The binder, a nanobody, covers a mostly helical surface of holo-[acyl-carrier-protein] synthase from Bacillus, where charged and polar side chains mingle with hydrophobic ones.

Target sequence: MGIDIQSINEIESSIEKHGLKFLNKIFTSEEIAYCSNKHKPSQHFAARFSAKEAFLKALGTGIGSGFCLKDVVVLNKDSGEPYLTYCNQVNRVVIEKKLKAFVSLSHSLEYSIAQVILEHDLT

Starting binder: QVQLVESGGGLVRPGGSLRLSCAASGSNIIPWSMGWYRQAPGKQRELVARISITRRIEYADSVKGRFTISRDNAKNAVYLQMNSLKPEDTAVYYCNAILKDDVDIEYWGQGTQVTVSS

All structures and binding effects here are computed, not measured, and may be mistaken. Numbering is sequential along each chain, with no antibody scheme. Mutations are always in the binder, and each mutant is built on the running best, initially the starting design.

Binder Ile30 in CDR1 packs on target Ala33, while Ile53 and Arg56 in CDR2 rest against target Leu23 and Glu16, respectively. Can I30A+I53Q+R56N out-bind the running best?

Prediction: No, it falls far short, with no reliable placement on the target. Lost hydrophobic packing may contribute, but no single mutation can be blamed.

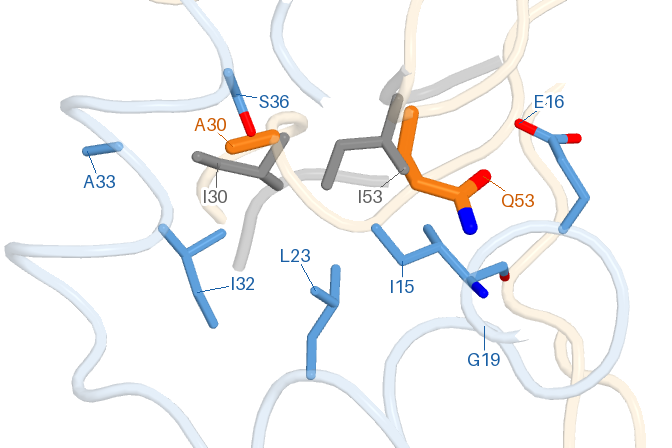
I53Q and I30A overlaid on the earlier pose near target Leu23 and Ala33, with old side chains gray, new ones orange and target residues blue. Dashes in these pictures mark polar contacts in a single prediction; the discussion ignores those that don't recur across predictions.

Binder Trp32 in CDR1 hydrogen-bonds to the target's Ile15 backbone and packs on Glu16 and Gly19. Following W32F, how does binding compare?

Prediction: It is comparable, and the running best stands. Phe32 makes no lasting contact, but binder Pro31 and Leu99 settle against target Leu20, perhaps compensating.

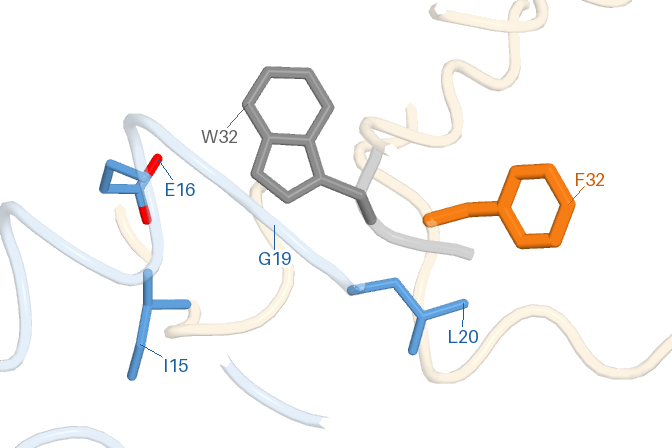
W32F near target Ile15, Glu16 and Gly19.

Unlike Trp32, binder Ile57 (CDR2) and Val103 (CDR3) have no steady target partner. With W32Y+I57T+V103I, does the binder become less sticky?

Prediction: Yes, much less, and its position becomes uncertain. The contacts do not reveal which mutation is responsible.

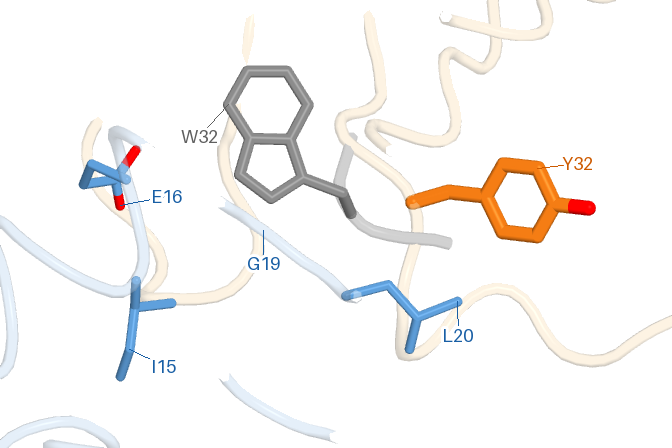
W32Y near target Ile15, Glu16 and Gly19.

Binder Arg56 lies against target Glu16, and Asp101 in CDR3 against target Leu20. Could R56E+D101E cost the binder some grip?

Prediction: Yes, the grip loosens greatly, leaving no dependable pose. Glu56 might repel target Glu16, although its effect is not isolated.

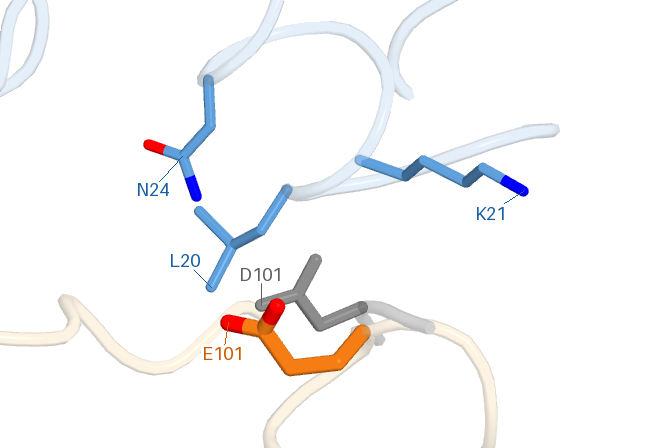
D101E near target Leu20, Lys21 and Asn24.

In CDR2, binder Ser52 and Thr54 both hydrogen-bond to target Glu16, and Thr54 packs on target Ile15. True or false: S52I+T54A weakens binding.

Prediction: True, by a wide margin, and no convincing complex emerges. Both hydroxyls disappear and position 52 gains bulk, either of which could unsettle the loop.

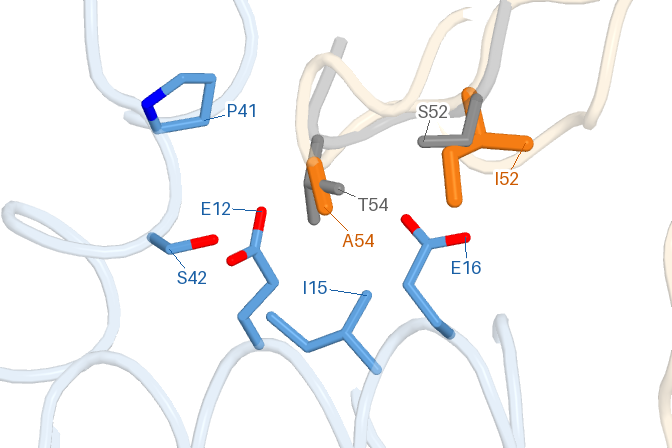
T54A and S52I overlaid on the earlier pose near target Ile15 and Glu16.

Binder Arg56 packs on target Glu16. Can R56T alone out-bind the running best?

Prediction: No, it falls far behind and has no well-defined pose. Short, beta-branched threonine probably cannot cover Glu16 as a longer side chain does.

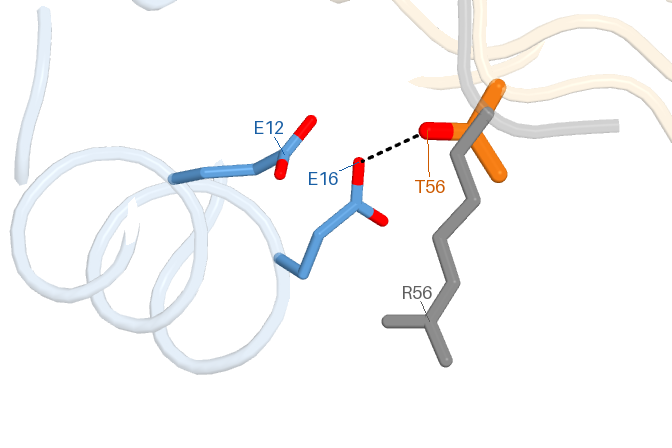
R56T near target Glu12 and Glu16.

Binder Ile30 touches target Ala33, while Pro31 has no regular partner. Lys100 in CDR3 packs on target His18 and Gly19 and hydrogen-bonds to the backbone at Lys17, Leu20 and Lys21. Following I30N+P31L+K100R, how does binding compare?

Prediction: It improves, and this mutant becomes the running best. Asn30 hydrogen-bonds to target Ser36, Leu31 packs on target Leu20 and Ile32, and Arg100 keeps only the backbone bond to Leu20. Binder Ile53 shifts from target Leu23 to Ile15, Leu99 meets Leu20, and Trp32 loses its hold on Ile15 and Gly19. Better hydrophobic coverage may explain the gain, but the mutations share the credit.

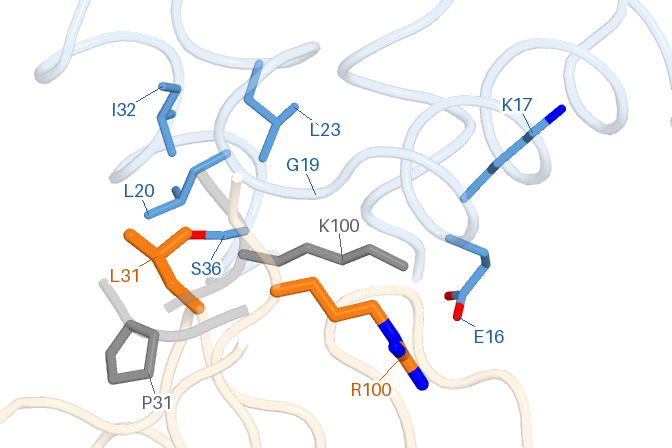
K100R and P31L near target Gly19, Leu20 and Ile32.

Binder Arg55 in CDR2 hydrogen-bonds to the backbone of target Ser36 and Lys38 and packs on Pro41, while Arg100 pairs its backbone with that of target Leu20. With R55K+R100Y, does the binder become less sticky?

Prediction: Yes, far less, with no trustworthy docking position. Lysine keeps the charge but lacks arginine's broad hydrogen-bonding group, though Tyr100 could also be responsible.

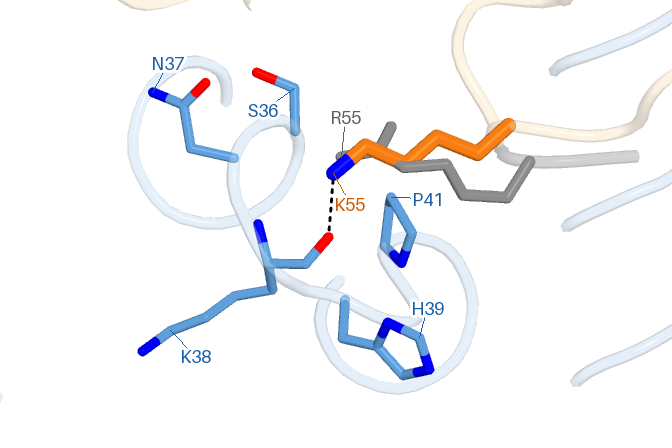
R55K near target Ser36, Lys38 and Pro41.

Binder Arg55 holds that same stretch of target backbone, and Asp102 in CDR3 forms a salt bridge with target Lys21. Could R55L+D102S cost some grip?

Prediction: Yes, a great deal, and the pose is unresolved. Leucine's side chain cannot hydrogen-bond and serine has no charge, so either loss may count.

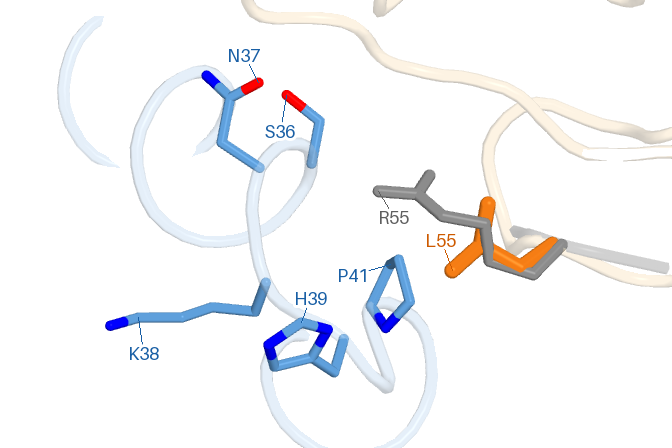
R55L near target Ser36, Lys38 and Pro41.

True or false: R55G, which removes the side chain contacting target Ser36, Lys38 and Pro41, weakens binding.

Prediction: True, severely, with no credible placement. This lone mutation suggests that Arg55 is an anchor, consistent with the lysine and leucine mutants.

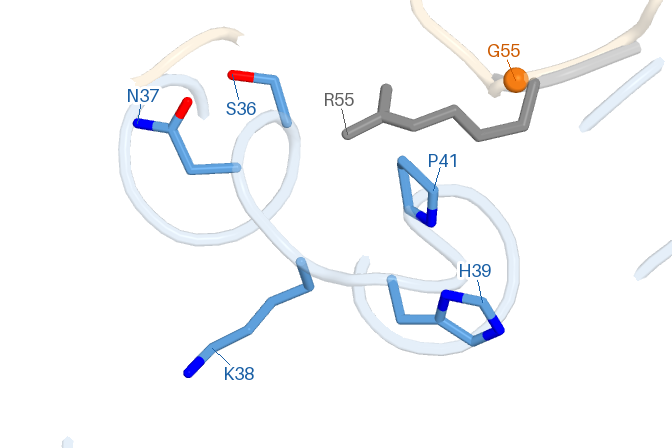
R55G near target Ser36, Lys38 and Pro41.

Binder Ser52 hydrogen-bonds to target Glu16. Can S52G out-bind the running best?

Prediction: Yes, and it becomes the running best. Gly52 only grazes Glu16, but the backbones of binder Ile53 and Thr54 now hydrogen-bond to it. Removing the side chain seems to let the loop cradle the glutamate, outweighing the hydrogen bonds that framework Asn73 loses to target Ser36 and Asn37.

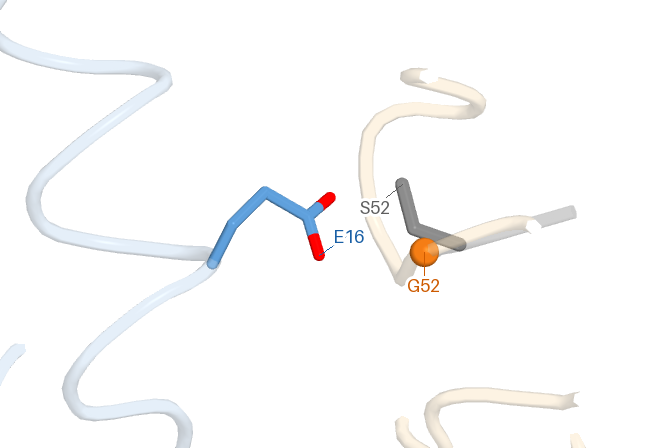
S52G beside target Glu16.

Neither binder Asn28 (CDR1) nor Ile98 (CDR3) consistently touches the target. Following N28T+I98L, how does binding compare?

Prediction: It is much the same, so neither mutation is kept. Both new residues also stay off the target, which probably explains the tie.

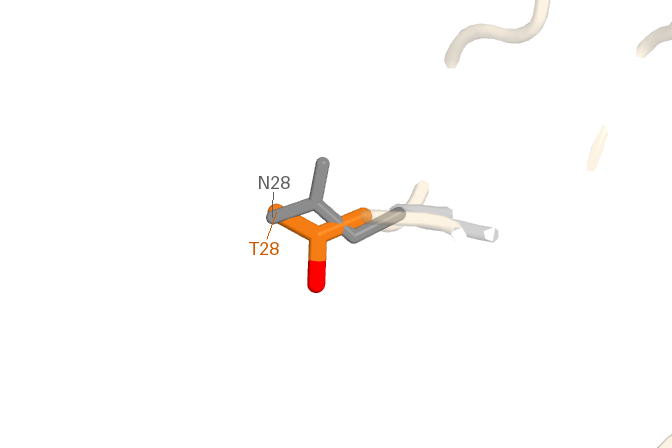
N28T, with no target residue close enough to draw.

Binder Arg56 now packs on target Glu12 and Glu16, forms a salt bridge with Glu12 and hydrogen-bonds to Ser13. Asp101 rests on target Leu20, and Asp102 brushes Lys21. With R56L+D101A+D102E, does the binder become less sticky?

Prediction: No, it is about equally sticky, and the running best stays. Leu56 still packs on both glutamates, Ala101 on Leu20, and Glu102 skims Lys21. Packing may therefore matter more than charge at position 56, though threonine was tested in an earlier design.

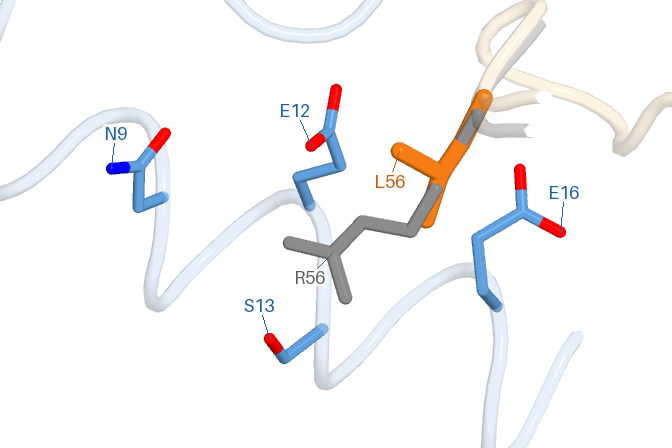
R56L near target Glu12, Ser13 and Glu16.

In the running best, binder Asn30 only lightly touches target Asn37. Could N30S cost some grip?

Prediction: No, the grip stays about as before, and Asn30 is retained. Ser30 has no persistent contact, but there was apparently little to lose.

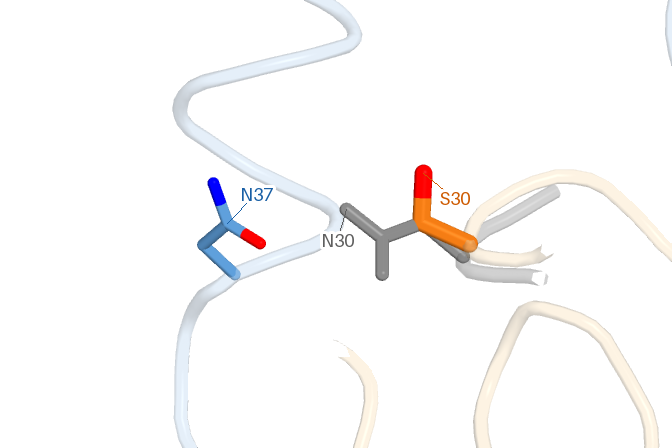
N30S near target Asn37.

Binder Gly52 sits by target Glu16, Arg56 engages Glu12, Ser13 and Glu16, and Arg100 bonds to the Leu20 backbone. True or false: G52D+R56K+R100H weakens binding.

Prediction: True, greatly, and the binder finds no settled position. Asp52 could crowd and repel Glu16, but the other mutations may contribute.

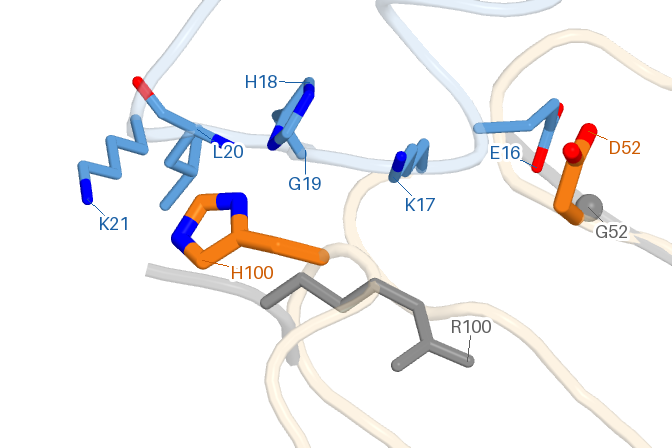
R100H and G52D overlaid on the earlier pose near target Glu16 and Leu20.

Binder Leu31 packs on target Ile32, and Asp102 makes glancing contact with target Lys21. Can L31V+D102I out-bind the running best?

Prediction: Yes, and both mutations are carried forward. Val31 packs on target Leu20, while Ile102 still hardly reaches Lys21. Binder Asn73 regains its hydrogen bonds to Ser36 and Asn37, although Thr54 loses one to Glu12. The smaller valine may seat the binder better, but it was not tested alone.

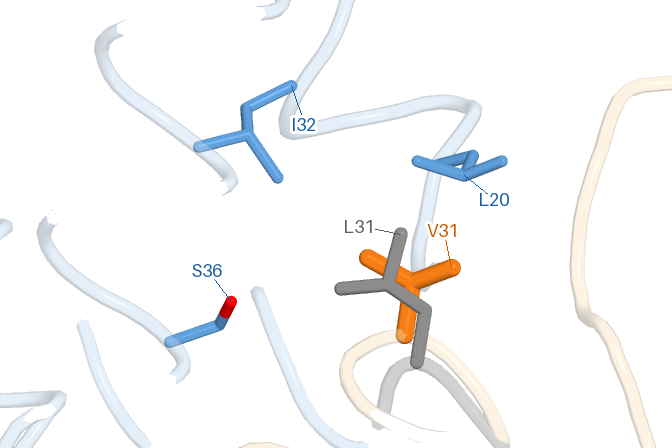
L31V near target Leu20, Ile32 and Ser36.

Binder Val31 and Leu99 both pack on target Leu20. Thr54 lies against target Glu12, Ile15 and Glu16, bonding to Glu16 through backbone and side chain. Following V31I+T54P+L99Q, how does binding compare?

Prediction: It is far worse, with no dependable complex. Proline lacks both of threonine's hydrogen-bond donors and glutamine puts a polar group beside Leu20, though the causes cannot be separated.

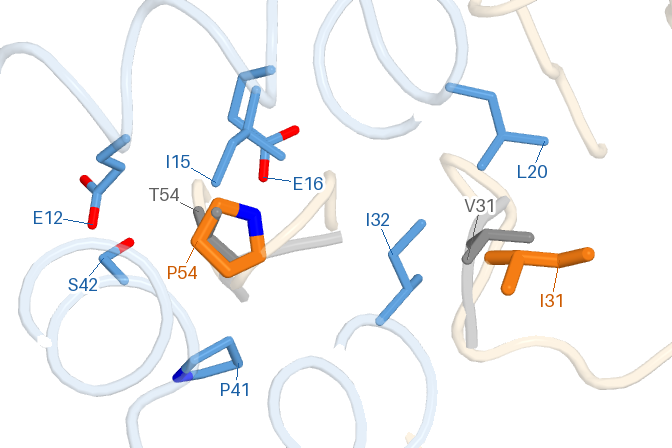
T54P and V31I overlaid on the earlier pose near target Glu16 and Leu20.

The best design overall is I30N+P31V+S52G+K100R+D102I relative to the start. It has a confidently modelled interface and is predicted to bind far better.

Final binder: QVQLVESGGGLVRPGGSLRLSCAASGSNINVWSMGWYRQAPGKQRELVARIGITRRIEYADSVKGRFTISRDNAKNAVYLQMNSLKPEDTAVYYCNAILRDIVDIEYWGQGTQVTVSS

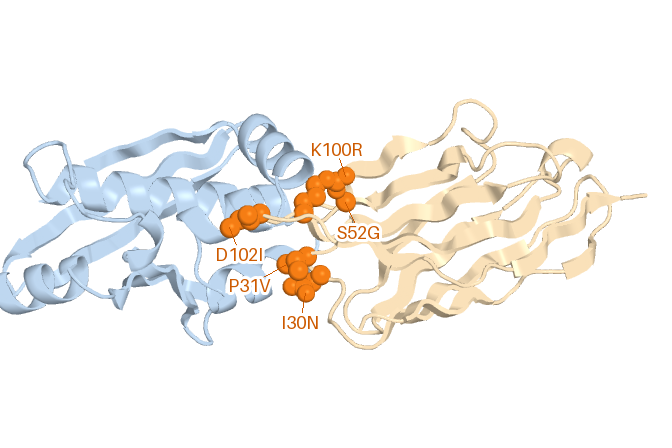
The whole final complex, with the target pale blue, the binder pale orange and the side chains that differ from the start as orange spheres.

The predictions favor a binder whose CDR2 carries the interface. Glycine at 52 appears to let the backbone of Ile53 and Thr54 bond to target Glu16, while their side chains pack on Ile15 and the Thr54 hydroxyl also holds Glu16. Position 55 wants arginine to reach the backbone of target Ser36 and Lys38, with framework Asn73 bonding nearby. Position 56 needs to cover target Glu12 and Glu16, as arginine does and leucine can. Around target Leu20, the predictions favor hydrophobic residues such as binder Val31 and Leu99, alongside a backbone bond from Arg100. Positions 28, 30, 98 and 102 look more forgiving.

The clearest things to avoid are losing Arg55 and placing threonine at 56. Bulk or negative charge at 52, glutamate at 56, proline at 54 and a polar residue at 99 also look unfavorable, though each was modelled only alongside other mutations.